Minibinder design review: a Klebsiella glycosyltransferase family 2 protein

The target is a glycosyltransferase family 2 protein from Klebsiella, possibly a single domain of it.

Target sequence: MSVSIIIPVYNVSSYLEEAINSVLEQISKNDEIIIVNDGSTDDSGEKIDCLYSNHPNVIIIHTTNYGLGGARNNGLKHATKEFVYYFDSDDILSPGLIESFYGFVE

Starting binder: VSRESLLEAQEIIRSAKREAKKDDSPKARAAQIKVTDIEFLLFYLITMEINEKVIEAVKSKARRVARDYPPLRGQMEEAIGYLQ

Predicted starting complex, target first:
């Protein structure tokens, strides 16, 4: 099983690190995160590049502003995994959630 | 539990998350995190397979949200109803 997790980002510099890390710390080697910077006017794009550009499971996409639906569609174009999950940049997953989930699917 | 019931619960949970986001309080933020966990588990049930342990985990988390954050009680109880 593998999941492409699409995270649209627009002017969420203060939230994005906590949100993305809550998912990134729990994904498997076969999963990917696709961060779509939807033309942010704050430092969100620079922060994403600084924190995640060297991570093997992260794909970073910078576009002009297309809105939430457009950002999701732009991320979907780059998705390579079996399933797609859209994760909001102001959401947080509880620590250990995915680990307990793997226990159910094994 | 049917796929149709899971989709109904999923819509309720998405709406509940939007409602929780309107409130900046620490309790609303805690509820938002738990509701996001529920949304992810419903994603599993809908896309992978129906699993009774995962269903019970969803119900347990929803009951906790209803208890700890009353503004979402009705929506949590409605979602649980679809998972019976």
């Amino acid at each position: 099983m593998s999941v492409s997790i699409i995270i649209p980002v627009y002017n969420v510099s203060s939230y994005l690190e906590e949100a993305i890390n809550s998912v990134l710390e729990q994904i498997s080697k076969n999963d990917e995160i696709i961060i779509v910077n939807d033309g942010s006017t704050d430092d969100s794009g620079e922060k994403i590049d600084c924190l995640y550009s060297n991570h093997p499971n992260v794909i970073i996409i910078h576009t002009t502003n297309y809105g939430l639906g457009g950002a999701r569609n732009n991320g979907l174009k780059h998705a390579t995994k079996e399933f797609v999950y859209y994760f909001d940049s102001d959401d947080i997953l509880s620590p250990g959630l995915i680990e307990s989930f793997y226990g159910f699917v094994e | 539990v049917s796929r149709e019931s899971l989709l109904e619960a999923q819509e309720i949970i998405r709406s509940a998350k939007r409602e929780a986001k309107k409130d900046d309080s620490p309790k609303a933020r805690a509820a938002q995190i738990k509701v996001t966990d529920i949304e992810f588990l419903l994603f599993y049930l809908i896309t992978m397979e129906i699993n009774e342990k995962v269903i019970e985990a969803v119900k347990s988390k929803a009951r906790r949200v209803a208890r700890d954050y009353p503004p979402l009680r009705g929506q949590m109880e409605e979602a649980i109803g679809y998972l019976q």

All structures and effects described here are model predictions, and none has been checked by experiment.

The first mutant combines Arg29Asn, Glu39Pro, Tyr44Phe and Lys61Ala, and predicted affinity falls. No reliable complex is modelled, so only the old contacts offer clues. In the binder's second helix, Glu39 sits near the like-charged target Asp91, and Tyr44 rests against target Phe101 and Val105. Proline removes that repulsion but probably distorts the helix. The starting design remains the running best.

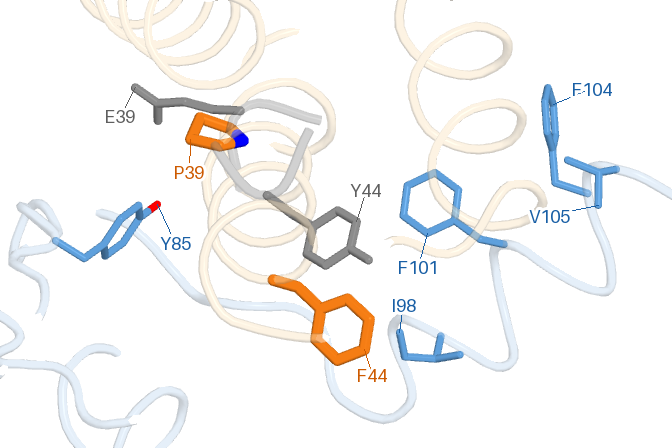
Tyr44Phe and Glu39Pro near target Tyr85, Phe101 and Val105, with old side chains gray, new ones orange and target residues blue. In every panel, a dashed line is a polar contact in that particular model; a bond that most other predictions lack is treated as absent in the text.

With Ile33His, Glu39Tyr, Leu41Tyr and Met48Phe, predicted affinity falls and the binding mode is uncertain. Binder Ile33, Leu41 and Met48 normally meet target Ile92, Leu97 and the Met1/Phe83 pair, respectively. Rigid rings may fit poorly where these aliphatic side chains sit. The mutant is dropped.

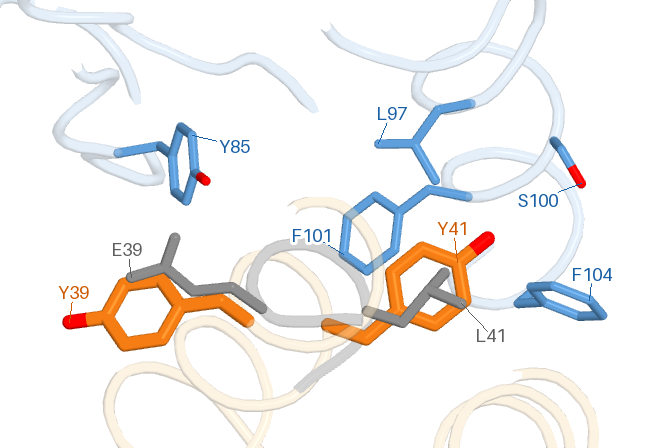
Leu41Tyr and Glu39Tyr beside target Tyr85, Leu97 and Phe101.

Leu6Ala with Glu49Gly raises predicted affinity. Neither original residue makes steady contact with the target, and Gly49, in the loop after the second helix, only grazes target Tyr102. Elsewhere, binder Glu39 leaves target Asp91 for Tyr85, while binder Tyr44 trades target Phe101 for Ile98 and Tyr102. A more flexible loop may let the helix settle differently, though the contacts do not establish a cause. This becomes the running best.

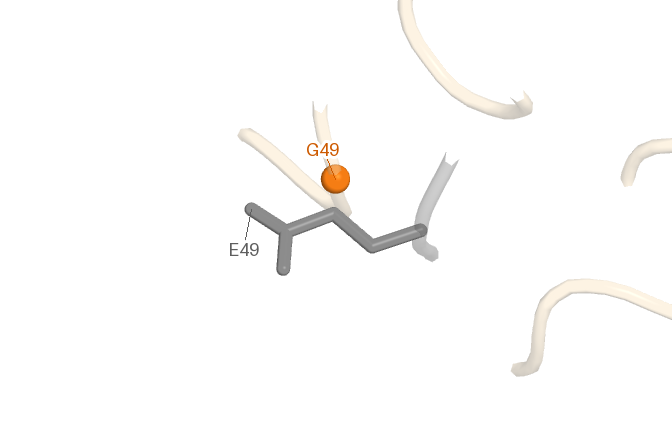
Glu49Gly, with no target residue close enough to be drawn.

The next mutant carries Phe43Met and Lys61Ile, and predicted affinity rises sharply. Met43, in the second helix, keeps the phenylalanine's contacts with target Phe83 and Tyr85 but lets go of Val3. Ile61 loses the lysine's faint touch on target Leu97. The binder shifts, bringing its Ile33 against target Ile92 and Ser94, although its Lys21 loses a salt bridge to target Asp88. A slimmer residue at 43 may seat the helix better against the target's strands, but the two effects cannot be separated. Both substitutions are carried forward.

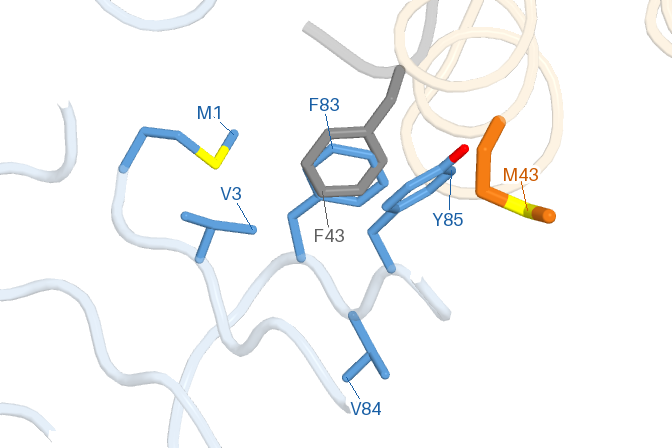
Phe43Met against target Val3, Phe83 and Tyr85.

Predicted affinity falls steeply with Lys53Arg and Val54Ala. Both original residues, in the binder's third helix, lie against target Phe104. Arg53 makes no steady contact, and Ala54 meets target Phe101 instead. As the binder moves, its Ile33 also leaves target Ile92 and Ser94, suggesting that the hold on Phe104 helps position the whole interface. The running best stands.

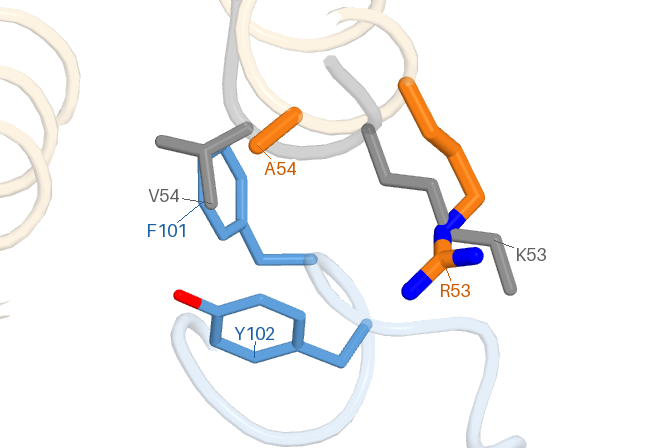
Val54Ala and Lys53Arg near target Phe101 and Tyr102, with the old binder laid onto the new pose.

Ile33Leu, Phe40Leu, Asn51Lys and Ala57Ile together bring a large fall in predicted affinity, with no dependable placement of the binder. Its Phe40 normally fills a hydrophobic patch formed by target Phe83, Tyr85, Leu97 and Phe101, which leucine may underfill. Isoleucine at 57 could also crowd target Phe104, which alanine already reaches. None is kept.

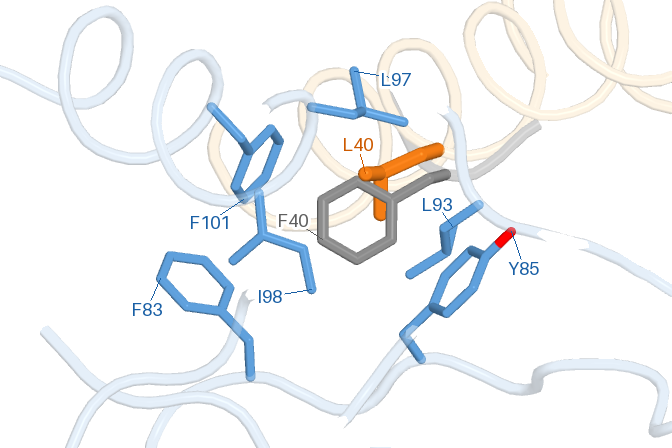
Phe40Leu among target Phe83, Tyr85, Leu97 and Phe101.

For Ile33Tyr, Thr36Lys, Asp37Val and Val54Phe, predicted affinity falls far below the running best. The complex is too uncertain to read. Binder Asp37 normally hydrogen-bonds to the backbone and side chain of target Ser94, which valine's side chain cannot do. The other substitutions add bulk at existing contacts, including where binder Thr36 meets target Phe87 and Asp91.

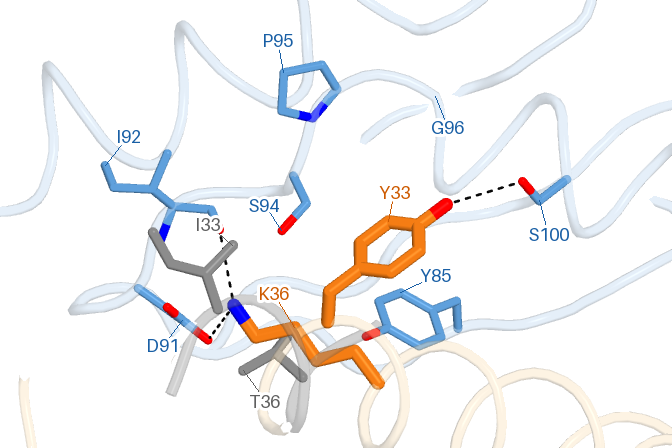
Thr36Lys and Ile33Tyr near target Asp91, Ile92 and Ser94.

A mutant with Glu39Arg, Phe40Met, Leu41Ile and Tyr44Phe shows a steep fall in predicted affinity and is discarded without a trustworthy pose. Arginine could in principle complement target Asp91. However, binder positions 40, 41 and 44 all touch target Phe101, and reshaping them together may cost more than the charge reversal could gain.

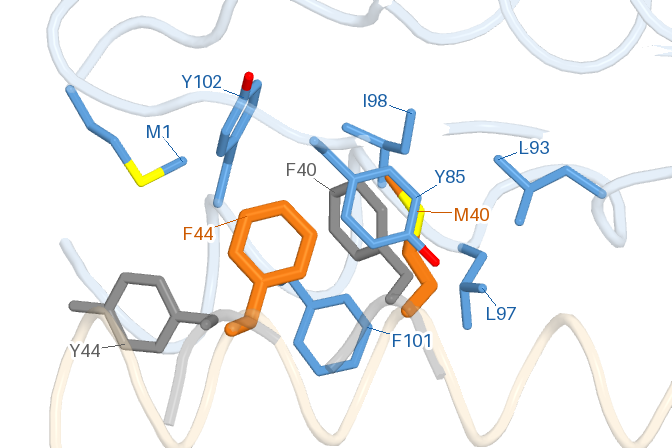
Phe40Met and Tyr44Phe near target Tyr85, Leu97 and Phe101.

Combining Lys17Arg, Lys21Met, Ile33Leu and Lys53Arg makes predicted affinity fall heavily, and the binder's position is unresolved. In its first helix, Lys17 normally forms salt bridges with target Asp88 and Asp91, and Lys21 with Asp90 and Asp91. Arginine keeps the charge, but methionine removes it, plausibly weakening the attraction to this acidic loop. The running best is unchanged.

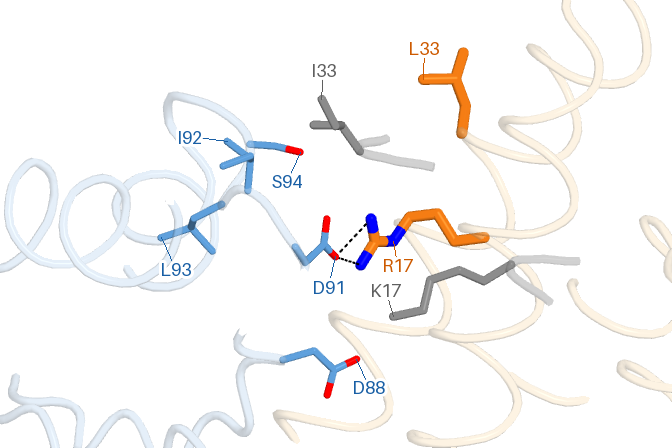
Lys17Arg and Ile33Leu beside target Asp88, Asp91, Ile92 and Ser94.

Ile33Trp with Asn51Ser lowers predicted affinity greatly. Trp33 still meets target Ile92 but loses Ser94. In the binder's loop, Ser51 brushes only target Phe104, where asparagine also brushed Val105. These modest changes do not fully explain so large a fall, though tryptophan may be too bulky to sit closely against the target's loop. The pair is set aside.

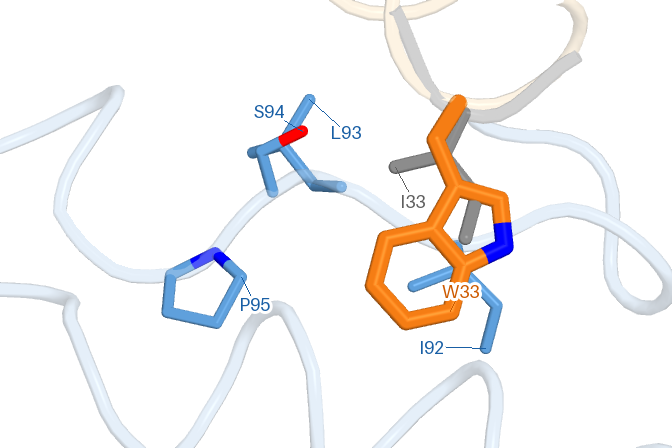
Ile33Trp next to target Ile92 and Ser94.

Under Phe40Leu and Tyr44Ala, predicted affinity falls sharply and no credible complex emerges. In the running best, binder Tyr44 spans target Met1, Phe83, Phe101 and Val105, one helical turn from Phe40. Shrinking both probably hollows out the hydrophobic center of the interface. Neither is retained.

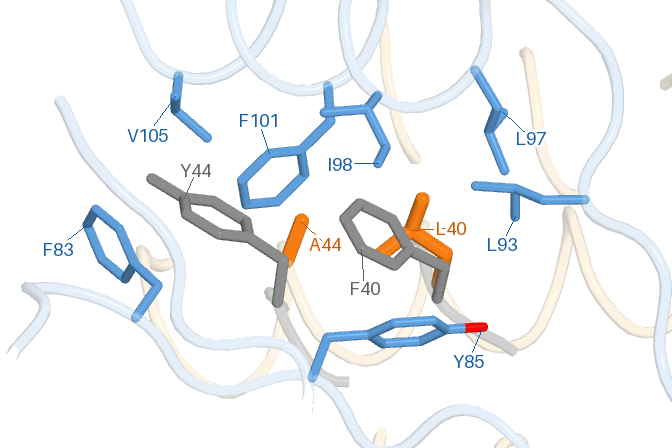
Phe40Leu and Tyr44Ala facing target Phe83, Tyr85, Phe101 and Val105.

Asp37His and Tyr44Phe produce a large fall in predicted affinity, leaving the pose in doubt. Histidine probably cannot reproduce the aspartate's hydrogen bonds to target Ser94. Phenylalanine keeps the ring at binder position 44 and loses only the hydroxyl, so Asp37His is the likelier cause, but this is not isolated. The running best holds.

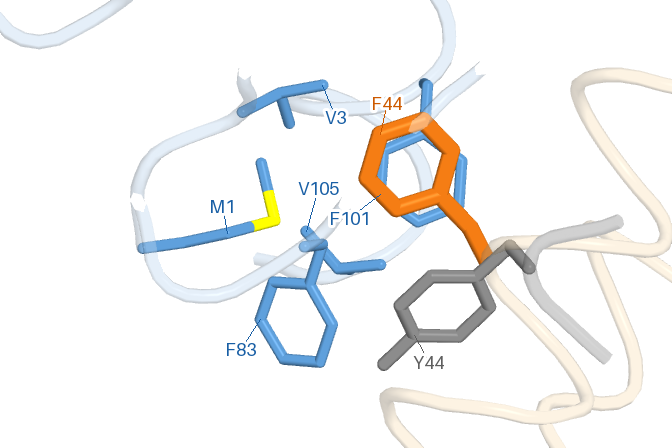
Tyr44Phe among target Met1, Phe83, Phe101 and Val105.

With Gln32Ala, Ile33Thr, Met43Thr and Ile55Val, predicted affinity rises. Binder Thr33 preserves the contacts with target Ile92 and Ser94, and Thr43 those with target Phe83 and Tyr85. Positions 32 and 55 have no steady target contact before or after. Binder Glu39 gains a hydrogen bond to target Tyr85. Compact threonines may keep the packing while leaving room for that bond, although no single substitution can be credited. This is the new running best.

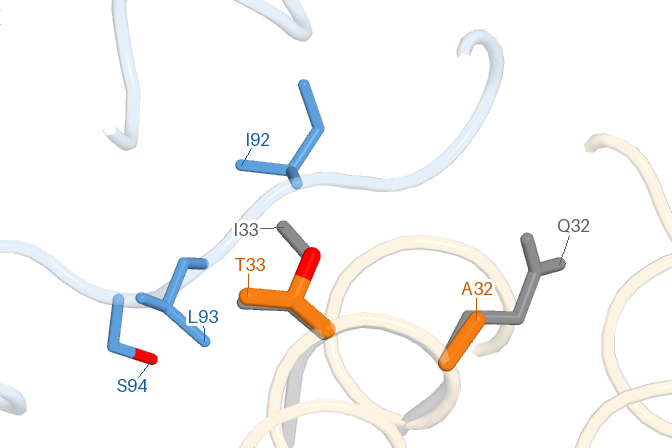
Ile33Thr and Gln32Ala near target Ile92, Leu93 and Ser94.

Predicted affinity falls a long way with Thr33Ser and Tyr44Glu, and the model cannot place the binder reliably. Glutamate replaces an aromatic ring with a charge facing nonpolar target residues such as Phe83 and Phe101, probably a costly exchange. Serine also removes a methyl group beside target Ile92. The mutant is dropped.

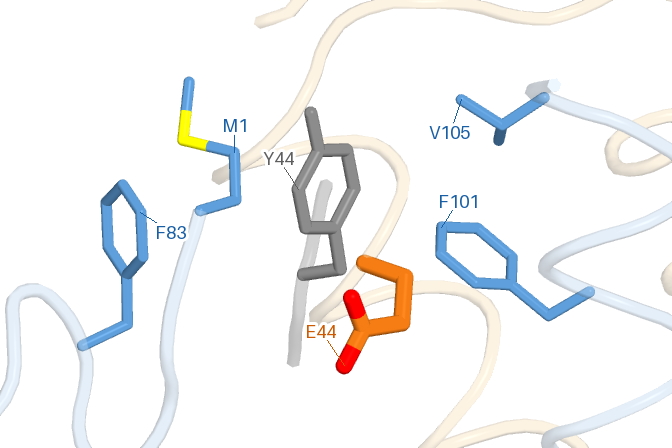
Tyr44Glu facing target Met1, Phe83, Phe101 and Val105.

Thr36Ser, Asp37Gly, Leu41Ala and Lys53Arg give a steep fall in predicted affinity, with no well-defined complex. The first three trim binder side chains that meet target Phe87, Ser94 and Phe101, respectively, and glycine may also loosen the helix. The running best stays.

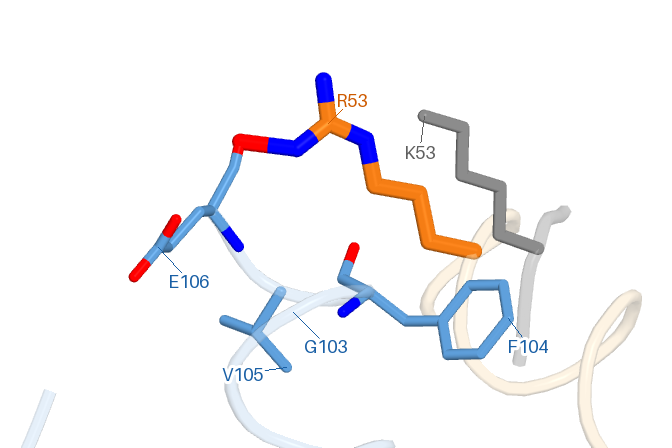
Lys53Arg near target Phe104, Val105 and Glu106.

The mutant bearing Asp37Val, Thr47Ser, Asn51Lys and Lys53His also shows a large fall in predicted affinity, and its pose is unreliable. It removes the aspartate that bonds to target Ser94 and the asparagine that now hydrogen-bonds to the backbone of target Phe104. Disturbing polar anchors at both ends of the interface is a plausible cause, and the mutant is not kept.

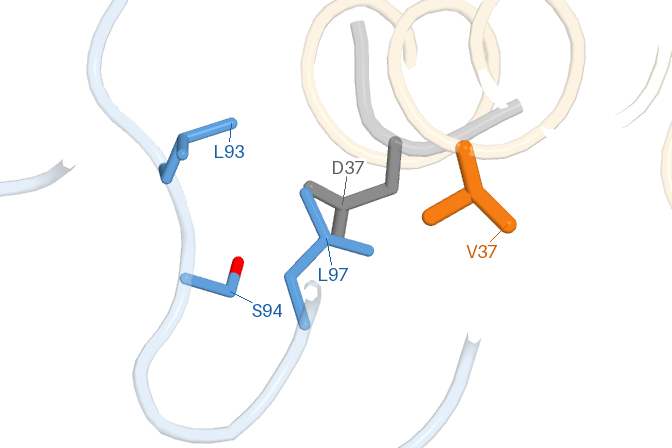
Asp37Val beside target Leu93, Ser94 and Leu97.

The best design overall differs from the start by Leu6Ala, Gln32Ala, Ile33Thr, Phe43Thr, Glu49Gly, Ile55Val and Lys61Ile. Its predicted affinity is far higher, and its interface is modelled with confidence.

Final binder: VSRESALEAQEIIRSAKREAKKDDSPKARAAATKVTDIEFLLTYLITMGINEKVVEAVKSIARRVARDYPPLRGQMEEAIGYLQ

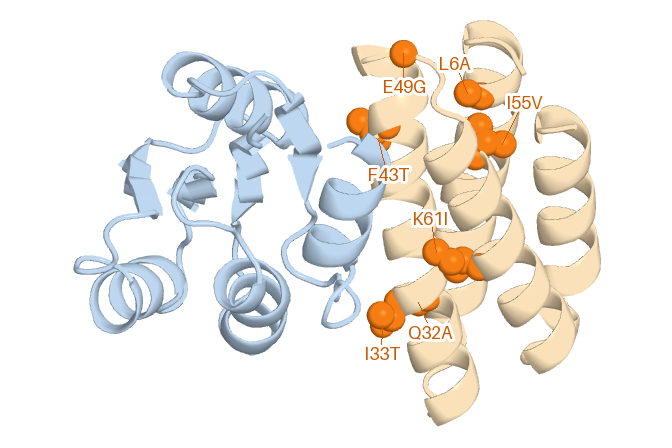
The final complex, with the target pale blue, the binder pale orange and side chains that differ from the start as orange spheres.

The predictions favor a binder with aromatic residues at 40 and 44, supported by Leu41, covering the target's hydrophobic patch around Phe83, Tyr85 and Phe101. On one side, they favor binder Asp37 bonding to target Ser94, and positive charges at 17 and 21 facing target Asp88, Asp90 and Asp91. On the other, they favor binder Asn51, Lys53, Val54 and Ala57 gathered around target Phe104. Compact side chains suit binder positions 33, 36 and 43, all threonine in the final design, and Glu39 can bond to target Tyr85 despite the nearby Asp91.

The predictions argue against bulky rings at binder position 33, proline in the second helix, smaller or charged residues at 40 and 44, and replacing Asp37 or Lys53. Every mutant changes several residues, so these preferences rest on combinations, and each position's own contribution remains an inference.